# Mutating a minibinder against a Pseudomonas DUF3757 protein

The target is a DUF3757 domain-containing protein from the Pseudomonas syringae group.

Target sequence: MNILVSGVAAATLLMGLSTASLAIEHCPAASAISQDSAGIYTAKGEKGNWTSKTPVNKLDLGRASFQKATVLQADENSPQKFQTCVYKADYGMSLDIYFVPKNEEEFTVKTEGDSWKKEPGYFGSISYVCENTQPENCTFSLVQ

Starting binder: MSPQQELMERLYELLQILREMLNMLYEQAKAEGDSEDQEEILEMMDMVQEMMEMIDQYLILNA

Structure prediction before any mutation:
Amino acid sequence: MNILVSGVAAATLLMGLSTASLAIEHCPAASAISQDSAGIYTAKGEKGNWTSKTPVNKLDLGRASFQKATVLQADENSPQKFQTCVYKADYGMSLDIYFVPKNEEEFTVKTEGDSWKKEPGYFGSISYVCENTQPENCTFSLVQ
Amino acid sequence: MSPQQELMERLYELLQILREMLNMLYEQAKAEGDSEDQEEILEMMDMVQEMMEMIDQYLILNA
Repeated sequence: MNILVSGVAAATLLMGLSTASLAIEHCPAASAISQDSAGIYTAKGEKGNWTSKTPVNKLDLGRASFQKATVLQADENSPQKFQTCVYKADYGMSLDIYFVPKNEEEFTVKTEGDSWKKEPGYFGSISYVCENTQPENCTFSLVQ
Repeated sequence: MSPQQELMERLYELLQILREMLNMLYEQAKAEGDSEDQEEILEMMDMVQEMMEMIDQYLILNA
């Protein structure tokens, strides 16, 4: 009666359980967007800021609705690039806002969650569209 | 920057101006109570937005 305990095979496979909470971003709620004195719309993100980049005529964001977010991929083997979060005011004016990471370096993303739909994009690309939901459900992680 | 990318950037800027002009025309139609013009102008603004989004995607994909 010999008990050879191969207990050394207690693998450290649990080391790979990374939290997905790092650098998760989402489109801001319309109520979180404000216009600065230069006419540029901004909102805060977790690891950067949202900006219209250019002045936009005054919009009534209190009555605006979130339309969509879009992520682009040149082909299946290319990194994903975030395009915009789009909001529409009562009168048909759209506001497009872009994410700028805090370090202001070039970045790519990974769509997160179940709200993104993969579609054929323009110019033979791939598009990931998040629509018909709250902007906070349009989540992505930064890949730098 | 390539000449094609420069032309696309200029086209995007022209479409931004057109969108602002359409918004002014929309406000005029609304003030006059012209519901047919309001609807037509909103459709044109939607078309301009789609064109701007397409050009923006070109610029992102070719950056």

Every structure and every effect on binding described here comes from a computational prediction, not a measurement.

## 1. L7M + R19M + D56S

Carrying L7M + R19M + D56S, the binder is predicted to bind less readily, so the starting design remains the parent sequence, the one on which each new mutant is built.

In binder helix 1, R19 lies against target M93 and forms a salt bridge with target D96. Methionine gives up both and only grazes target G92. In helix 2, S56 keeps the aspartate's hydrogen bond to target Q83 but loses target Y98. Position 7 has no lasting contact either way. The missing salt bridge is a plausible cause, though it isn't tested alone.

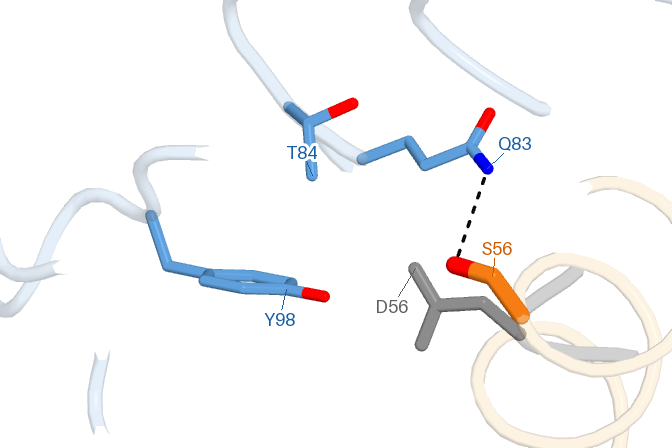
Binder D56S beside target Q83, T84 and Y98, with the old side chain gray, the new one orange and target residues blue. Throughout, dashed lines are the polar contacts of just the one model drawn; the description keeps to bonds found in a majority of the models.

## 2. I60L

As a result of I60L, predicted affinity decreases, and isoleucine stays.

At this position near the end of helix 2, both isomers rest against target L72, K81 and Q83, with a backbone hydrogen bond to K81. The contacts therefore don't explain the drop. Isoleucine branches closer to the backbone, a shape that may fit this surface better.

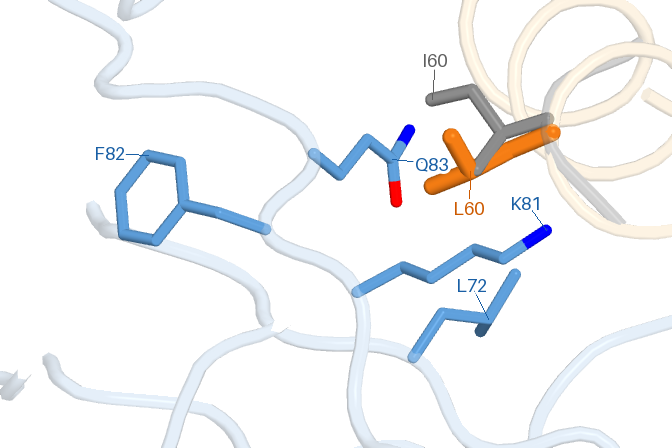
Binder I60L with target L72, K81, F82 and Q83.

## 3. M45H + Q57L

For M45H + Q57L, the prediction is greatly weakened binding relative to the parent sequence, and neither mutation is kept.

In the parent sequence, M45 touches target M93, while Q57 sits against target L72, Q83 and Y122 and hydrogen-bonds to Q83. The mutant cannot be placed reliably on the target, so its contacts are unknown. Leucine's side chain cannot make that hydrogen bond, and histidine is more polar and less flexible than methionine. Either could matter.

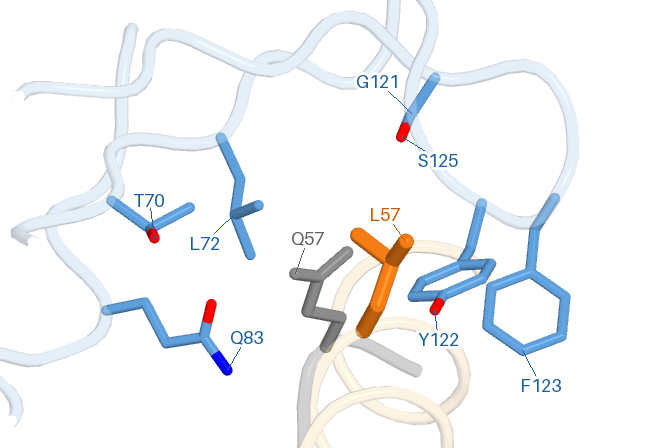
Binder Q57L, overlaid on the parent sequence's pose, near target L72, Q83 and Y122.

## 4. E20Q + E27R + L61Y

With E20Q + E27R + L61Y, modelled binding comes out far weaker than for the parent sequence, which is retained.

Binder Q20 loses the glutamate's hydrogen bond to target N57 and merely skims that loop. R27 reaches target Y91, where E27 had no stable contact. Y61 keeps the leucine's contacts with target L72, A74 and S125, adding hydrogen bonds to S125 and the target Q73 backbone. Extra contacts evidently guarantee nothing. The looser hold on N57, or strain from fitting a large ring at 61, may outweigh them.

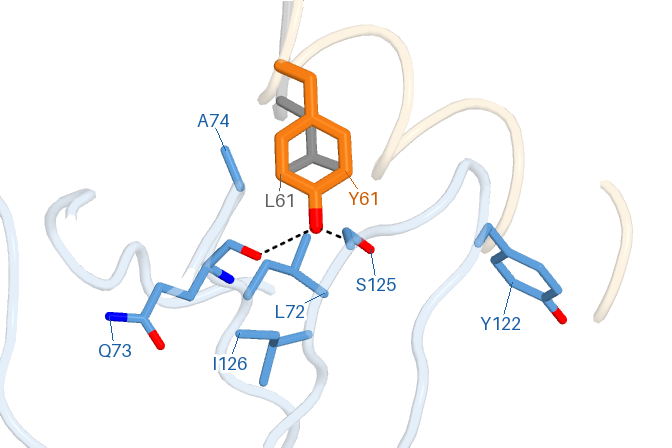
Binder L61Y among target L72, Q73, A74 and S125.

## 5. E20N + N23H

Given E20N + N23H, the binder is expected to bind more readily, and this mutant becomes the parent sequence.

Binder N20 stays against target N57, now hydrogen-bonding to it through the binder backbone. One helical turn along, H23 preserves the asparagine's packing against target M93 and adds its own hydrogen bond to N57. Holding this loop from two positions may explain the gain, but the two contributions can't be separated.

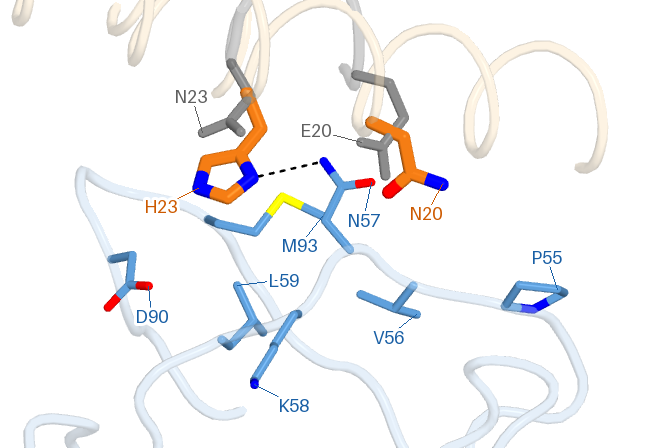
Binder E20N and N23H with target residues including P55, V56, N57 and M93.

## 6. Q16R + I60R + L61R

As a result of Q16R + I60R + L61R, computed affinity falls sharply, and all three are discarded.

No dependable pose emerges. In the parent sequence, Q16 hydrogen-bonds to target T54, while I60 and L61 cover target L72. Arginines at 60 and 61 would bring long, charged side chains onto that hydrophobic patch, close to positive target K81. That is a likely mismatch, although Q16R may contribute too.

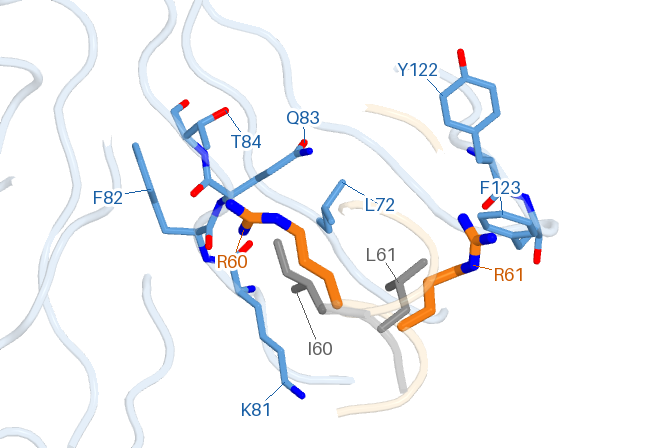
Binder I60R and L61R, overlaid on the parent sequence's pose, near target L72, K81, Q83 and F123.

## 7. M54I + Y58W

The predicted binding for M54I + Y58W is essentially unchanged, so the parent sequence stands.

Both positions lie in helix 2. I54 meets target Y122 and F123 just as methionine does, and W58 takes over the tyrosine's contact with F123. These target rings seem to accept more than one shape of hydrophobic partner.

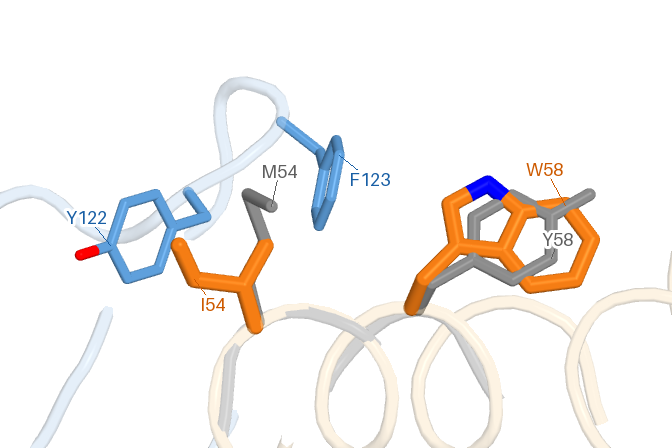
Binder M54I and Y58W beside target Y122 and F123.

## 8. K30D

With K30D, predicted binding comes out stronger than for the parent sequence, and D30 is carried forward.

The credit belongs to this one helix 1 mutation, yet the contacts offer no explanation: lysine and aspartate both touch target Y91 and hydrogen-bond to it. Removing a long, flexible, positive side chain may be what helps.

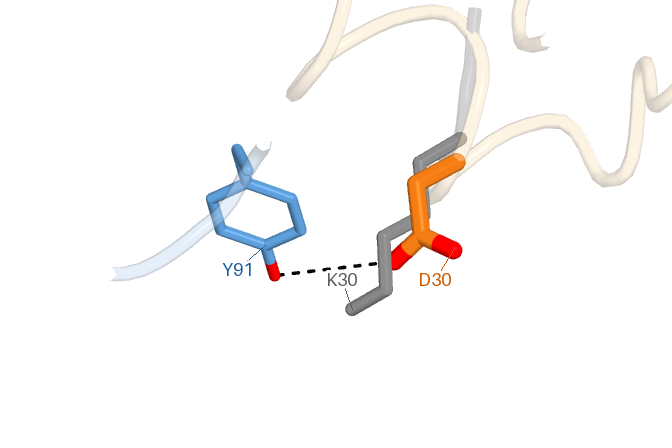
Binder K30D next to target Y91.

## 9. D34N + A63S

Bearing D34N + A63S, the binder is predicted to bind about as before, and the pair is not adopted.

Binder position 34 is in a loop and has no persistent target contact in either form. At the C-terminus, A63 only brushes target K81, whereas S63 hydrogen-bonds to it through both backbone and side chain. Bonds at a mobile chain end may be worth little, since water competes for them.

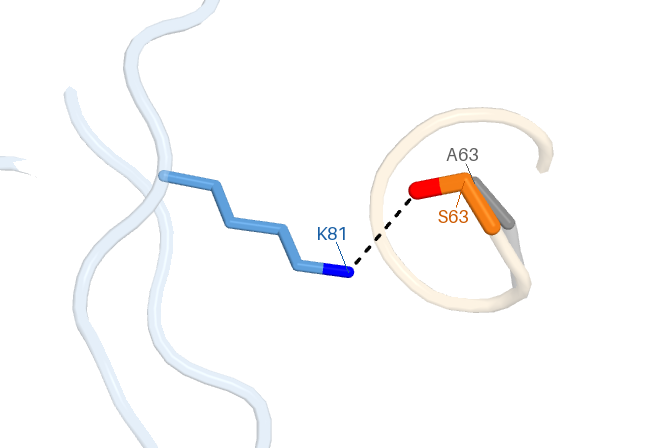
Binder A63S next to target K81.

## 10. N20D + E53K

After N20D + E53K, modelled affinity roughly holds, and the parent sequence stays.

Binder D20 keeps its packing and backbone hydrogen bond with target N57, but loses the asparagine's bond to the N57 backbone. K53 keeps a backbone hydrogen bond to target Q83 while giving up the salt bridge to target K68. The bridge between binder R19 and target D96 also disappears. New hydrogen bonds from binder Q49 to the backbone of target G92 and S94 may compensate. Neither salt bridge looks indispensable, so a lost charge pair may not be the whole story in mutant 1.

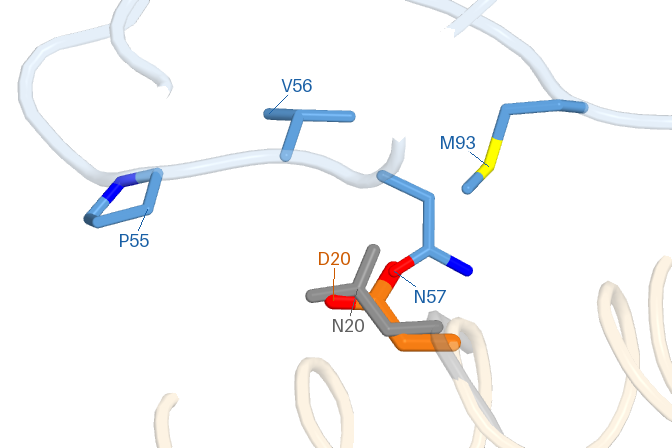
Binder N20D with target P55, V56, N57 and M93.

## 11. D56S + I60V + A63S

For D56S + I60V + A63S, the computed call is improved binding, and all three enter the parent sequence.

Binder S56 retains the hydrogen bonds to target Q83 and Y98, while packing against Y98 passes from D56 to binder Y12. V60 still covers target L72, K81 and Q83 but loses its backbone bond to K81, which S63 now hydrogen-bonds instead. In helix 1, N20 gains target P55 and V56 as Q16 releases target T54.

D56S has already appeared in a weaker-predicted mutant and A63S in a neutral one, so the gain could come from valine or from the combination. Valine does share the beta branching of isoleucine that leucine lacks.

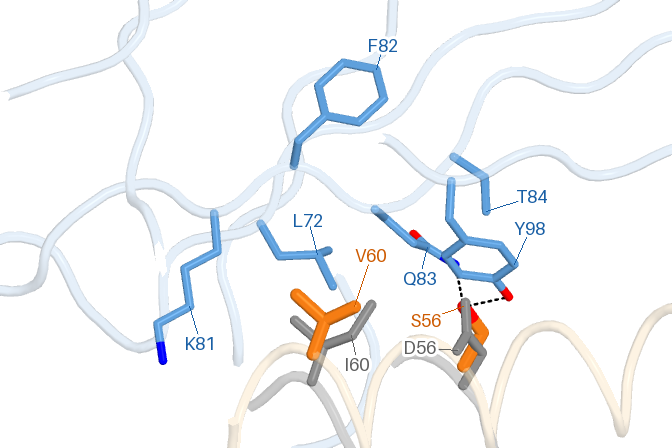
Binder I60V and D56S with target residues including L72, K81, Q83 and Y98.

## 12. N20Y

With N20Y, binding is predicted to be weaker than for the parent sequence, so asparagine remains.

Binder N20 nestles against target V56 and N57 and hydrogen-bonds to the backbone of target P55 and N57. Tyrosine keeps only the packing against N57, and binder H23 loses its hydrogen bond to that residue as well. The ring is probably too bulky to reproduce the small amide's close fit to the loop.

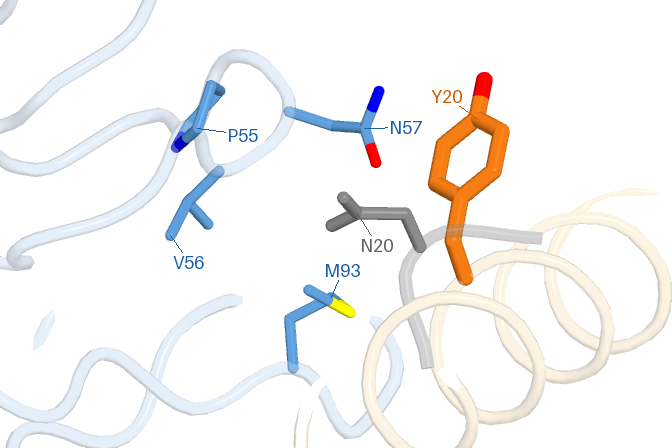
Binder N20Y beside target P55, V56, N57 and M93.

## 13. M24S

Carrying M24S, the binder is expected to bind much as before, and methionine is retained.

Binder M24 makes only glancing contact with target N57, while serine hydrogen-bonds to it. Since binder N20 and H23 already engage that residue, another polar partner may add little.

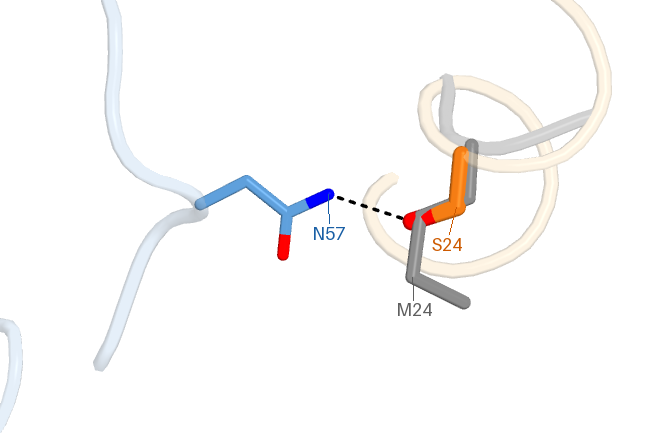
Binder M24S next to target N57.

## 14. N20T + L61G

As a result of N20T + L61G, predicted affinity drops steeply, and the mutant is set aside.

Binder T20 loses the hydrogen bonds to target P55 and N57 and hardly reaches either. G61 abandons the leucine's packing against target L72, A74, F123 and S125, leaving a faint touch on A74. The binder also shifts, and its E27 and D30 come away from target Y91. Loosening both helices at once is the likely problem, and glycine may also fray the end of helix 2.

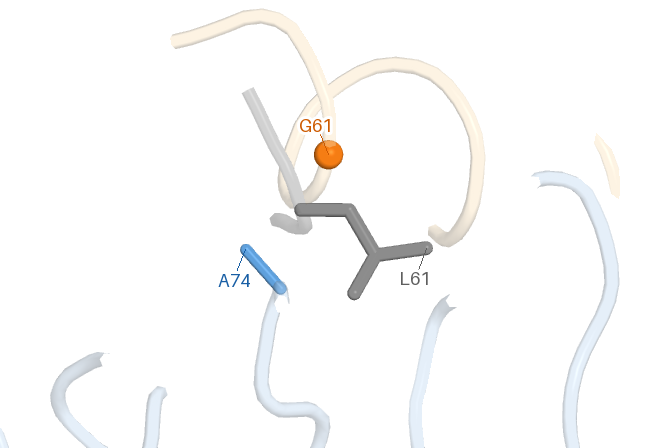
Binder L61G near target A74, with the earlier binder overlaid on the new pose.

## 15. E27K + D30F + Y58W

The prediction for E27K + D30F + Y58W is about the same binding as the parent sequence, which is kept.

Binder positions 27 and 30 lie against target Y91 before and after, and W58 again replaces tyrosine against target F123. Both negative charges beside Y91 go without a clear net cost. This suggests that K30D owes more to losing that particular lysine than to gaining an acid.

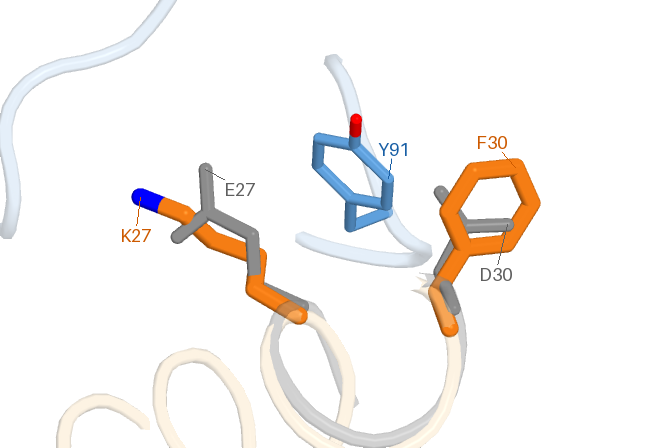
Binder E27K and D30F beside target Y91.

## 16. H23L + V60D

With H23L + V60D, computed binding comes out far weaker than for the parent sequence, and neither mutation is carried forward.

The mutant has no trustworthy placement on the target. In the parent sequence, H23 hydrogen-bonds to target N57 and rests against target Y91 and M93, while V60 covers target L72, K81 and Q83. Leucine would forfeit the hydrogen bond, and aspartate would press a charge against hydrophobic L72. Either or both could be responsible.

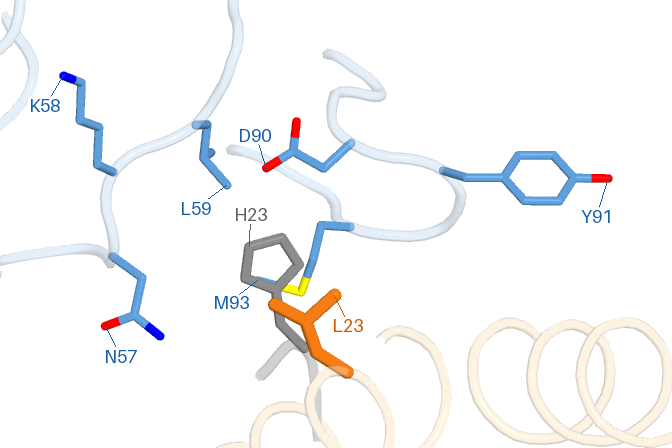
Binder H23L with target residues including N57, D90, Y91 and M93.

## The best design and what the predictions favor

The best design is mutant 11, which carries E20N + N23H + K30D + D56S + I60V + A63S relative to the start. It is predicted to bind far better than the starting binder, with a confidently modelled interface.

Final sequence: MSPQQELMERLYELLQILRNMLHMLYEQADAEGDSEDQEEILEMMDMVQEMMEMISQYLVLNS

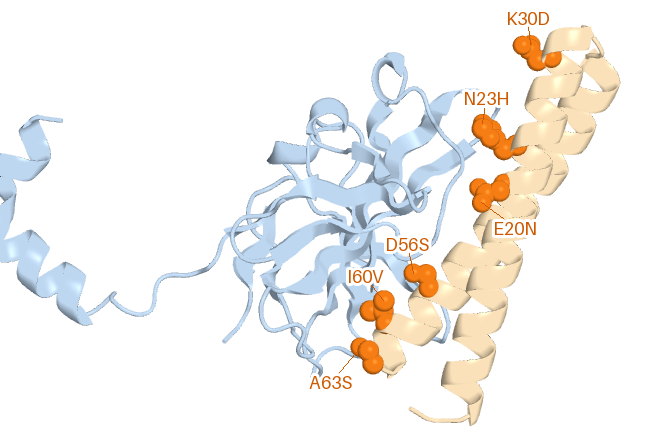
The whole final complex, with the target pale blue, the binder pale orange and side chains that differ from the start as orange spheres.

On helix 1, the predictions favor polar side chains that fit the target's P55 to N57 loop. That means asparagine at 20, where aspartate also seems tolerated, and histidine at 23, which links target N57 with Y91 and M93. Binder R19 adds packing against target M93 and a salt bridge to target D96. Positions 27 and 30 appear more permissive, though aspartate is preferred to lysine at 30.

On helix 2, they favor moderately sized hydrophobic residues over target L72: beta-branched valine or isoleucine at 60, and leucine at 61. Beside these, binder E53, S56 and Q57 supply hydrogen bonds to target Q83. Positions 54 and 58 accept the alternative hydrophobic and aromatic residues tried against target Y122 and F123.

The clearest substitutions to avoid are tyrosine at 20 and leucine at 60, each of which lowers predicted binding alone. Charge at 60 or 61, tyrosine or glycine at 61, and leucine at 23 or 57 all accompany large predicted losses, although only in combination with other mutations. Extra hydrogen bonds, such as that from binder S24, need not bring a gain. The predictions favor preserving the close fit at the target's N57 loop and L72 patch together.